Designing a minibinder for the UPF0235 protein BM485_17395

This site on the bacterial UPF0235 protein BM485_17395 poses a problem of mixed chemistry. Its strands expose nonpolar side chains among acidic and basic ones, beside a loop that offers backbone hydrogen bonds. A helical binder of 75 residues has to cover the greasy surface without stranding polar groups away from water. All structures and outcomes here are computed predictions, plausible but not verified by measurement.

Target sequence: MSFMEAVSDRSVALALYIQPKSSKNTVCGLHGNELKIALTAPPVEGKANKAVIAYLAKLFGVTKSSVTIISGRQSRHKRCLVDGIGIEQAEKILEGRSQSDEGKK

Starting binder sequence: SDELERTRRQAIELAKEFGRLAKRLTKEEYEDIMRRFRLVLRIGAESYNPARADENLKQILKFFIKKIKKILAAQ

A model of the two together, with the target as the first chain:
């Protein structure tokens, strides 16, 4: 996945495109080379960033303190570091969401 | 502004702590940590804002200080 890199066997970095002020919190797929995430939070830096951290922590099953915005705190284009999960498991989680959307027909 | 100077001072103090802790790593641990640190700096530069450079560096240093402390505790 082009938006995700292994930093260690237990941590990944994510390239995100954040769409605030949405109707629900969800992974929307790709936006260029970034993973698009829709969030209900308003487009206010502190609130949007807290929502990104909370959503990623829930999505990957890690604590909020395991998620760090390493750049783009005032931008839709964010780079995040997620500790406590390796790249294979992170890929399975994201693939499972994609398959869940499609595979039950 | 006072916030920018405060953030810069915090980043400097974190860099000093990073350096002190890194001296306690083995050569192999140090080389691995530095490789990962450089990788994360490159990834962070992909959404770079120079007005926020000290804040970004502060967050990256906090992450690696936490990692180094765990390595040292496991020695």
């Amino acid at each position: 996945m082009s938006f995700m890199e292994a930093v260690s066997d237990r941590s990944v970095a994510l390239a995100l495109y954040i769409q605030p002020k949405s109707s629900k919190n969800t992974v929307c797929g790709l936006h260029g080379n970034e993973l698009k995430i829709a969030l209900t939070a308003p487009p206010v830096e502190g609130k949007a960033n807290k929502a990104v951290i909370a959503y990623l922590a829930k999505l990957f099953g890690v604590t909020k303190s395991s998620v760090t915005i390493i750049s783009g705190r005032q931008s839709r284009h964010k780079r995040c570091l997620v500790d406590g999960i390796g790249i294979e498991q992170a890929e399975k989680i994201l693939e499972g969401r994609s398959q869940s959307d499609e595979g039950k027909k | 502004s006072d916030e920018l100077e405060r953030t810069r001072r915090q980043a400097i103090e974190l860099a000093k702590e990073f350096g002190r802790l890194a001296k306690r790593l083995t050569k192999e641990e140090y080389e691995d940590i530095m490789r990962r640190f450089r990788l994360v700096l490159r990834i962070g530069a992909e959404s770079y804002n120079p007005a926020r450079a000290d804040e970004n560096l502060k967050q990256i240093l906090k992450f690696f200080i936490k990692k180094i402390k765990k390595i040292l505790a496991a020695q």

Each variant mutates the baseline, meaning the best binder so far, and is compared with it. Mutations carry forward only when a variant becomes the new baseline.

Variant 1 is Val40→Ala, in the binder's helix 2. The valine rests against the target's Val7, Ile70 and Leu81. How is binding expected to compare with the baseline?

Result: It is predicted to be greatly impaired. Alanine only grazes target Ile70 and Leu81, and is probably too small to fill the space over this nonpolar patch.

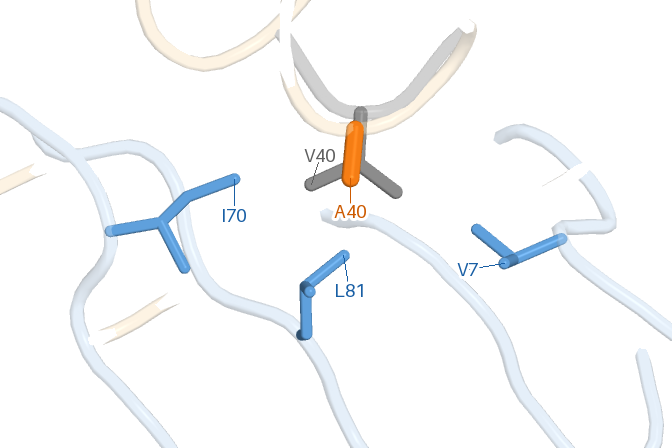
Val40→Ala, with the old side chain in gray, the new one in orange, and target Val7, Ile70 and Leu81 in blue. These views use one predicted model apiece and draw its polar contacts as dashes; the text goes by what most predictions agree on, which may be fewer bonds.

Variant 2 is Arg36→Val, in helix 2. The arginine lies against target Val7 and Ser8 and hydrogen-bonds to the Val7 backbone. Would this mutation disrupt binding?

Result: Yes, predicted binding weakens. Valine still touches target Val7, but the pose shifts, and binder Gly44 and Glu46 lose their bonds to target Ser71 and Arg79, respectively. A longer, polar side chain may seat this part of the helix better.

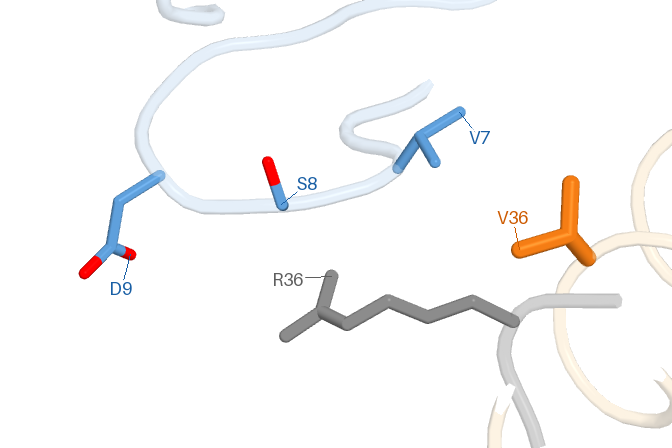
Arg36→Val with target Val7, Ser8 and Asp9.

Variant 3, Val40→Glu, puts an acid where valine meets target Val7, Ile70 and Leu81. Is it harmful or helpful?

Result: Very harmful, according to the prediction, which yields no reliable bound arrangement. Burying a carboxylate among hydrocarbon side chains would strip away its water with little in return, a likely cause.

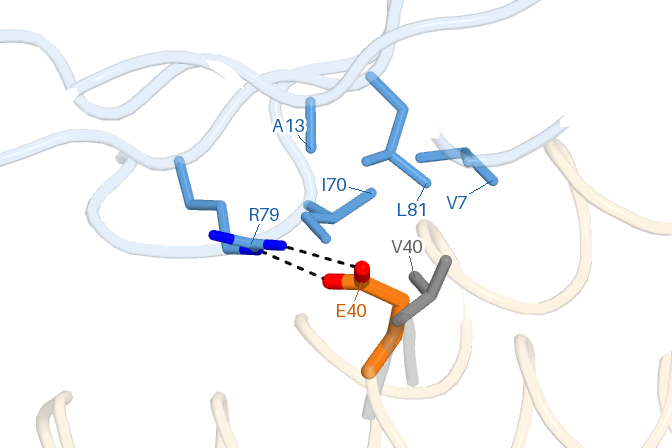
Val40→Glu with target Val7, Ala13, Ile70, Arg79 and Leu81.

Variant 4 is Lys67→Gln, in helix 3, where the lysine forms a salt bridge with target Asp83. Does it leave binding intact?

Result: Yes, and predicted binding improves, making this the new baseline. Glutamine only brushes target Asp83, while binder Lys70 takes up a salt bridge to it. Trading one bridge for another does not clearly explain the gain.

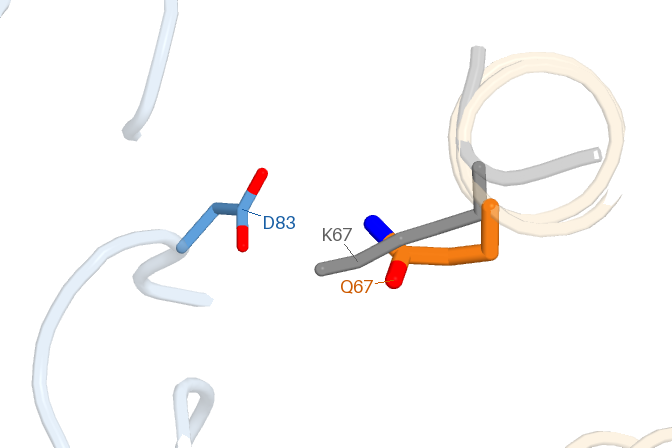
Lys67→Gln with target Asp83.

Variant 5 is Val40→Phe. In this baseline the valine contacts target Val7 and Leu81. Is there reason to worry about binding?

Result: Yes, binding is predicted to worsen sharply, and the binder cannot be placed with confidence. Phenylalanine is nonpolar, but its ring probably holds the helix off the strands. Taken with alanine and glutamate, it suggests that both size and chemistry matter here.

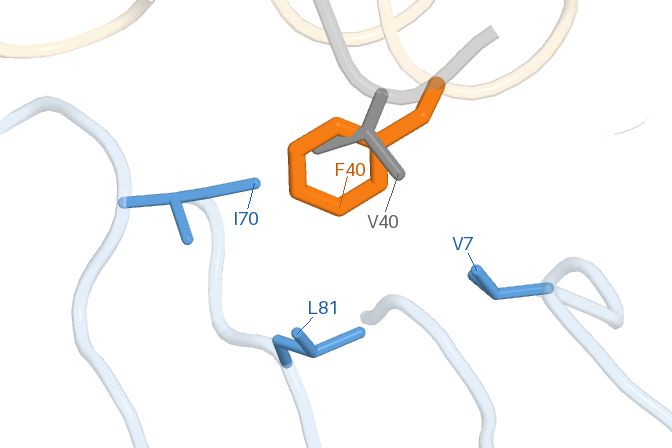
Val40→Phe with target Val7, Ile70 and Leu81.

Variant 6 is Phe63→Met, in helix 3, where the ring lies against target Leu81 and Asp83. Does it affect binding?

Result: It seems to: modelled binding weakens greatly. Methionine keeps the contact with target Leu81 but not Asp83, and binder Lys70 loses its salt bridge. Although helix 2 gains some nonpolar contacts, a flexible chain probably covers this surface less well than a broad, rigid ring.

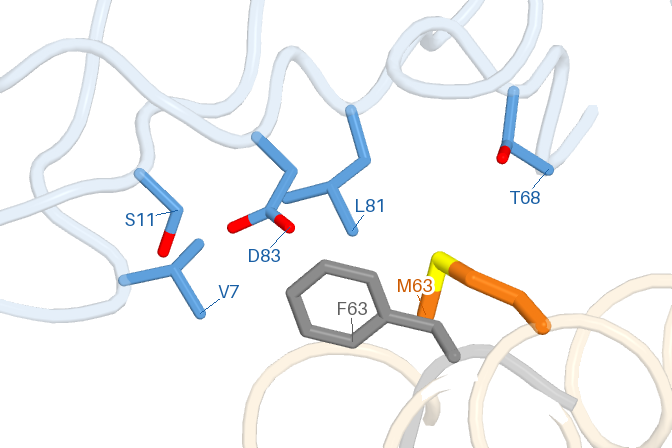
Phe63→Met with target Val7, Ser11, Thr68, Leu81 and Asp83.

Variant 7 combines Arg36→Leu with Asn56→Leu. The arginine contacts target Val7 and Ser8, while the asparagine, in helix 3, meets target Ile70 and Ser71. How should the pair compare with the baseline?

Result: Predicted binding is severely impaired, with no dependable pose. Leucine cannot make side-chain hydrogen bonds, which may matter at either position, but the loss cannot be assigned to one mutation.

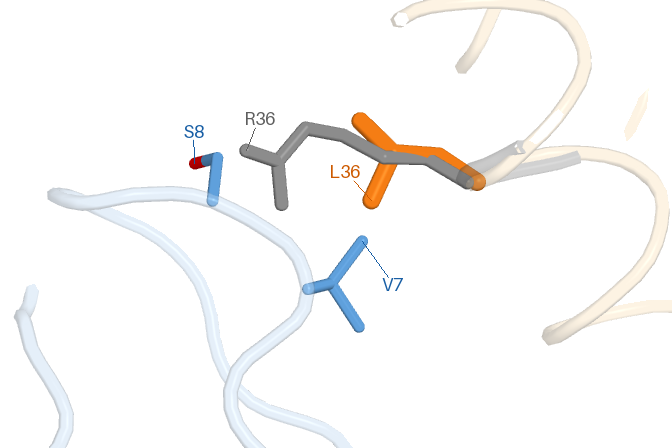
Arg36→Leu with target Val7 and Ser8, the variant overlaid on the earlier design's pose.

Variant 8 is Phe64→Ile, in helix 3. This ring makes only glancing contact with target Val7. Would the mutation disrupt binding?

Result: No, it enhances predicted binding, and Ile64 joins Gln67 in the baseline. Isoleucine has no persistent target contact. Binder Ile43 and Gln59 now reach target Ile70, and binder Phe63 reaches target Ser11, while some packing on target Glu5 and Asp83 is lost. The benefit may be indirect, with a smaller side chain letting the helices settle differently.

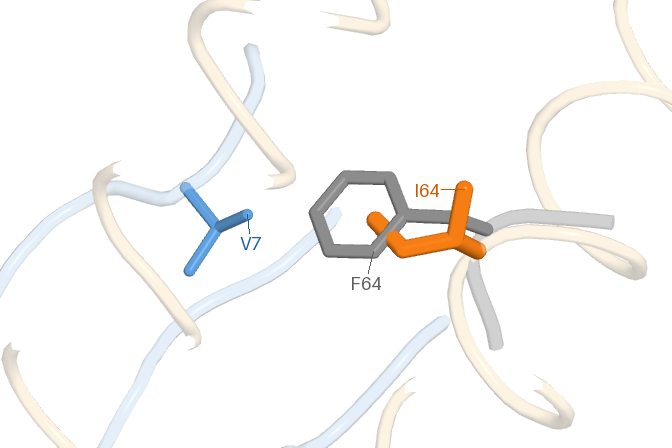
Phe64→Ile with target Val7.

Variant 9 is Glu46→Met, at the end of helix 2. The glutamate lies along target Arg79 and forms a salt bridge with it, but also sits near the like-charged target Glu5. Is the change harmful or helpful?

Result: Harmful, the prediction suggests. Methionine scarcely reaches target Arg79. The salt bridge is probably worth more than relief from the neighboring repulsion.

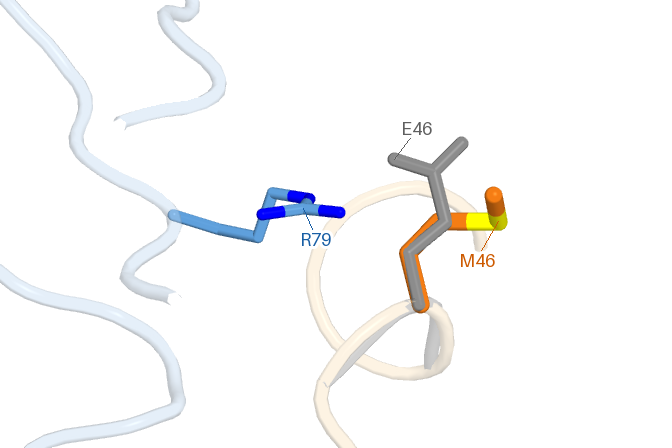
Glu46→Met with target Arg79.

Variant 10 is Glu55→Trp, in helix 3, where the glutamate rests on target Arg73 and pairs with its charge. Does binding stay intact?

Result: Yes, predicted binding is essentially untouched, and the baseline stays. Tryptophan lies against target Ile69 and Arg73, and binder Glu3 picks up a salt bridge to that arginine. These gains may offset the lost charge pair and the contacts that binder Arg52 also gives up.

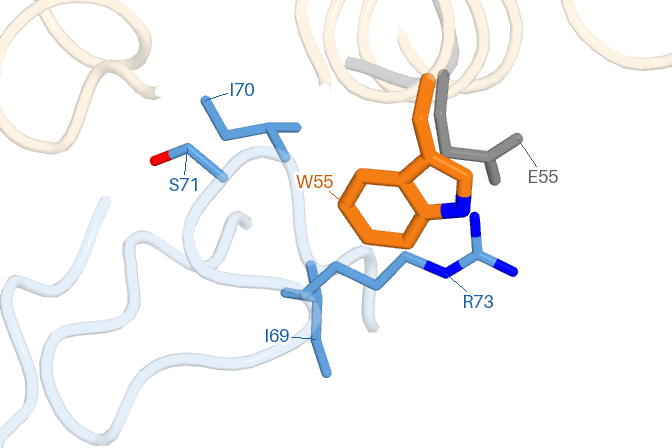
Glu55→Trp with target Ile69, Ile70, Ser71 and Arg73.

Variant 11 combines Gly44→Asn, in helix 2, with Asn49→Gln, in the following loop. The glycine backbone hydrogen-bonds to target Ser71, and binder Asn49 skims target Gln74. Should this pair cause concern?

Result: Yes, binding is predicted to be far worse. Binder Gln49 bonds to the backbone of target Gly72, and binder Ser47 takes over the bond to target Ser71, but binder Val40, Ile43 and Glu46 all lose packing. A side chain at position 44 may push the helix away, though this variant does not separate the mutations.

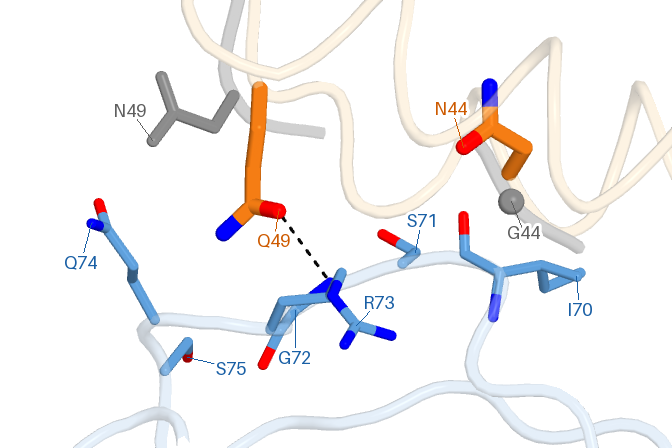
Gly44→Asn and Asn49→Gln with target Ile70 through Ser75.

Variant 12, Lys70→Glu, reverses a helix 3 charge that forms a salt bridge with target Asp83. Does it affect binding?

Result: It does not appear to in the prediction, so the baseline keeps its lysine. The glutamate puts a like charge near target Asp83 at no evident cost. Water may screen this pair, so that even the original bridge contributes little.

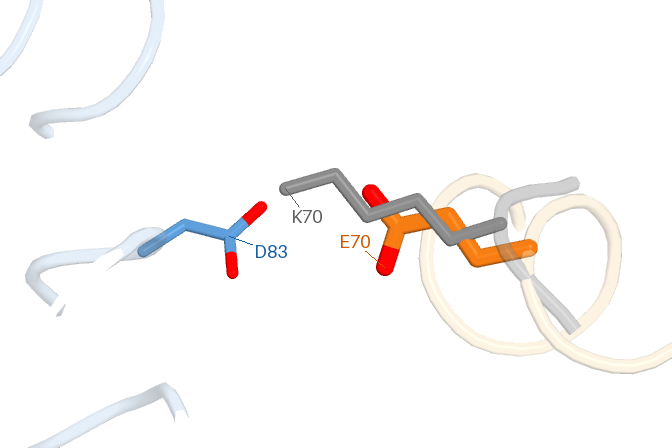
Lys70→Glu with target Asp83.

Variant 13 combines Leu39→Gly with Gly44→Glu, both in helix 2. The leucine lightly touches target Ala6 and Val7, and the glycine backbone bonds to target Ser71. What is expected relative to the baseline?

Result: Binding is expected to be greatly impaired, and no credible complex emerges. Glycine at 39 could loosen the helix, while glutamate at 44 could crowd the target. Either or both may be responsible.

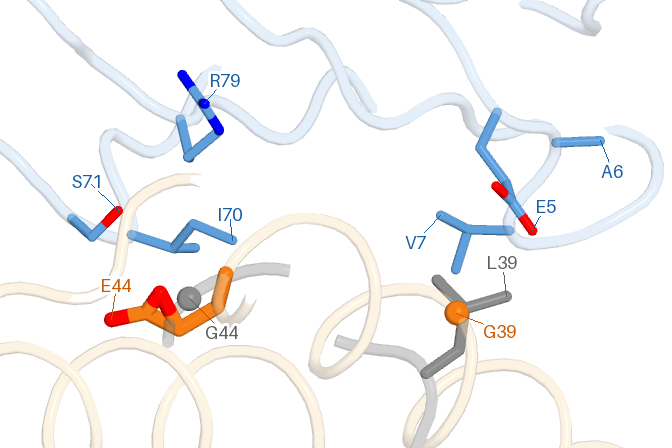
Leu39→Gly and Gly44→Glu with target Glu5, Ala6, Val7, Ile70, Ser71 and Arg79.

Variant 14, Leu39→Ile, changes only the leucine that skims target Ala6 and Val7. Would it disrupt binding?

Result: No, modelled binding looks undisturbed, and the baseline is unchanged. Isoleucine sits more firmly against target Val7, but these similarly sized nonpolar side chains appear interchangeable here.

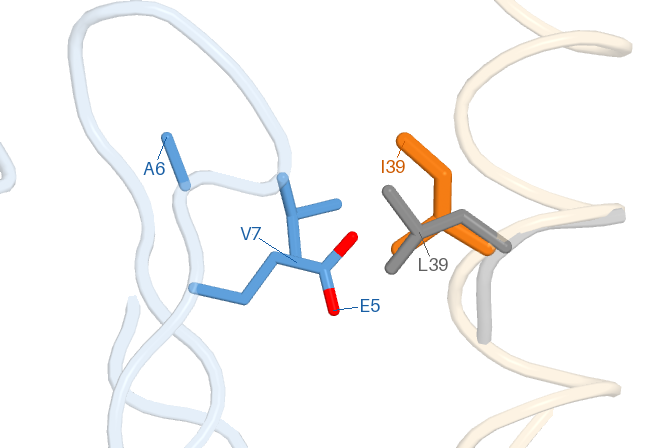
Leu39→Ile with target Glu5, Ala6 and Val7.

Variant 15 is Lys66→Ala, in helix 3, where the lysine hydrogen-bonds to the backbone of target Ser65. Is it harmful or helpful?

Result: Neither, by the prediction, and the lysine is retained. Alanine makes no lasting target contact. A bond from a flexible lysine probably gains little over the bonds both partners can make with water.

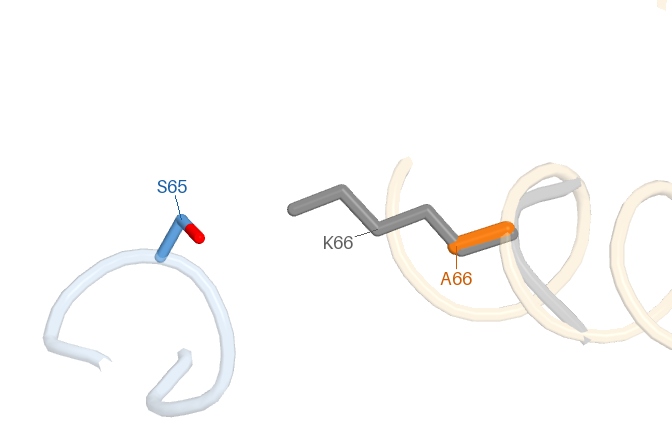
Lys66→Ala with target Ser65.

Variant 16, Glu46→Trp, replaces the acid that pairs with target Arg79 near target Glu5. Does it leave binding intact?

Result: No, it impairs predicted binding. Tryptophan hardly engages target Arg79, binder Ile43 leaves target Ala13, and binder Ser47 loses its hold on target Ser71 and His77. As with methionine, nonpolar bulk seems a poor substitute for the charge pair.

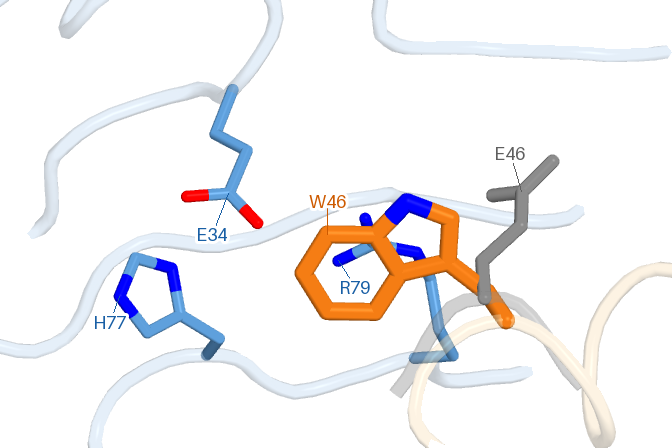
Glu46→Trp with target Glu34, His77 and Arg79.

Variant 17 combines Arg36→Gln with Arg52→Glu. Binder Arg36 now rests on target Val7 and Ser8 without its earlier hydrogen bond. Binder Arg52, in helix 3, forms a salt bridge with target Glu45 and touches target Gln74. Is there cause to fear for binding?

Result: No, binding is predicted to improve, and both mutations enter the baseline. Binder Gln36 keeps contact with target Val7, while binder Glu52 lies against target Arg73 and Gln74 and hydrogen-bonds to their backbone. A carboxylate plausibly suits the backbone NH groups and positive charge of this loop, but neither mutation can be credited alone.

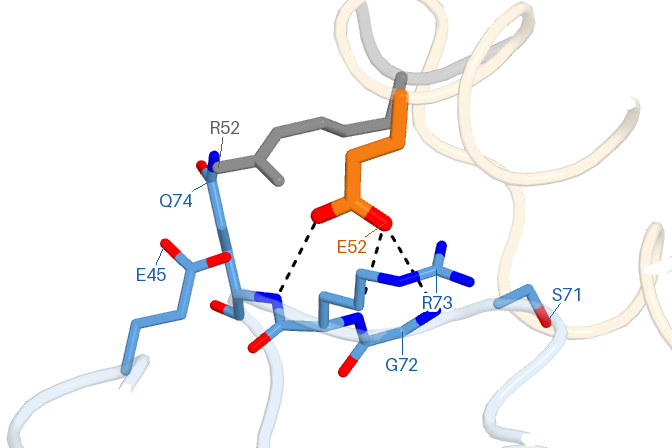
Arg52→Glu with target Glu45, Ser71, Gly72, Arg73 and Gln74.

Variant 18 is Glu55→Gln. In this baseline the glutamate touches target Arg73 without a salt bridge. Does the mutation affect binding?

Result: Apparently not: computed binding is similar, and the baseline stands. Glutamine keeps the same contact. Together with the tryptophan variant, this suggests that position 55 does not need a charge.

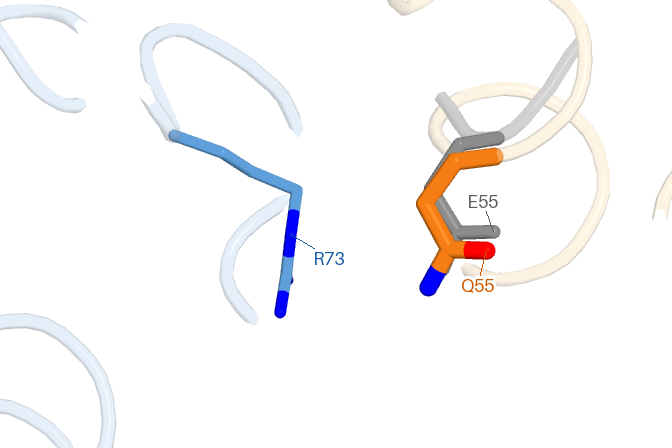
Glu55→Gln with target Arg73.

Variant 19 is Ser47→Ala, in the loop between helices 2 and 3. The serine touches target Ser71 and hydrogen-bonds to the backbone of target His77. How is binding expected to compare?

Result: It is predicted to be comparable, so serine stays. Alanine still touches target Ser71, and its backbone bonds to that of target Gly72, perhaps compensating for the missing hydroxyl.

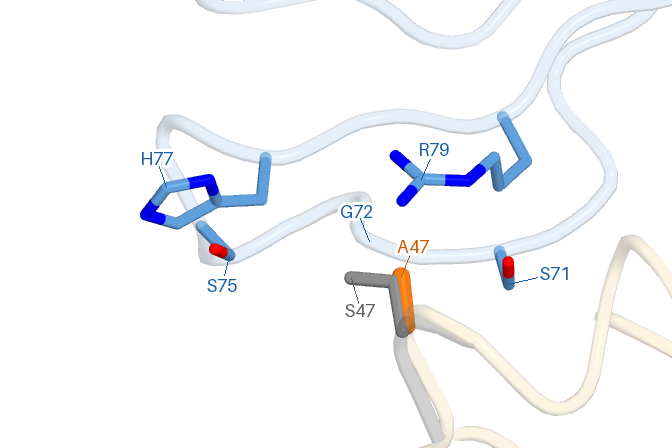
Ser47→Ala with target Ser71, Gly72, Ser75, His77 and Arg79.

The best design overall is variant 17, which carries Arg36→Gln, Arg52→Glu, Phe64→Ile and Lys67→Gln. It is predicted to bind far better than the starting binder, and its interface is modelled with confidence.

Final binder sequence: SDELERTRRQAIELAKEFGRLAKRLTKEEYEDIMRQFRLVLRIGAESYNPAEADENLKQILKFIIKQIKKILAAQ

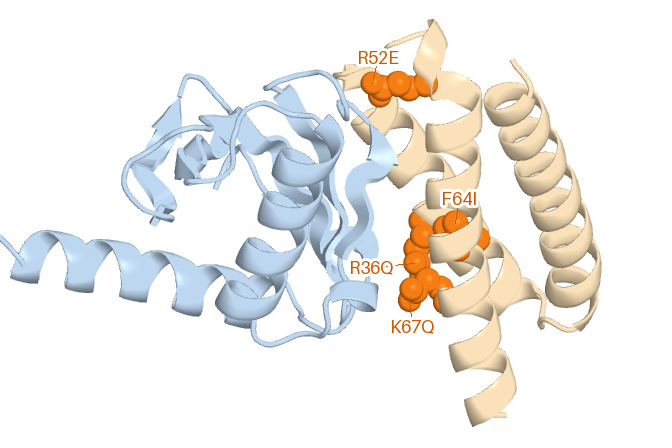
The whole final complex, with the target in pale blue, the binder in pale orange and the side chains that differ from the start as orange spheres.

The predictions favor a closely fitted nonpolar center over the target's Val7, Ile70 and Leu81. On the binder, this means valine at 40 and an aromatic ring at 63. Binder Ile43 and Ile60 add packing, though no variant tests them, and position 39 accepts leucine or isoleucine. Just off the interface, isoleucine is preferred to phenylalanine at 64.

Around that center, the predictions favor an acid at binder position 46 facing target Arg79, and glutamine over lysine at 67. They also favor binder Gln36 and Glu52 as a pair, with the acid meeting the backbone of the target's loop. Binder Gly44 is best kept for its close approach to target Ser71, although it is only ever mutated alongside another residue. Binder positions 47, 55, 66 and 70 tolerate the substitutions tried, so a modelled hydrogen bond or salt bridge is not necessarily an important one.

The changes to avoid, on these predictions, are shrinking, enlarging or charging the binder's Val40, replacing the ring at 63 with a flexible chain, trading the acid at 46 for nonpolar bulk, and probably placing a branched nonpolar residue at 36 or adding a side chain at 44.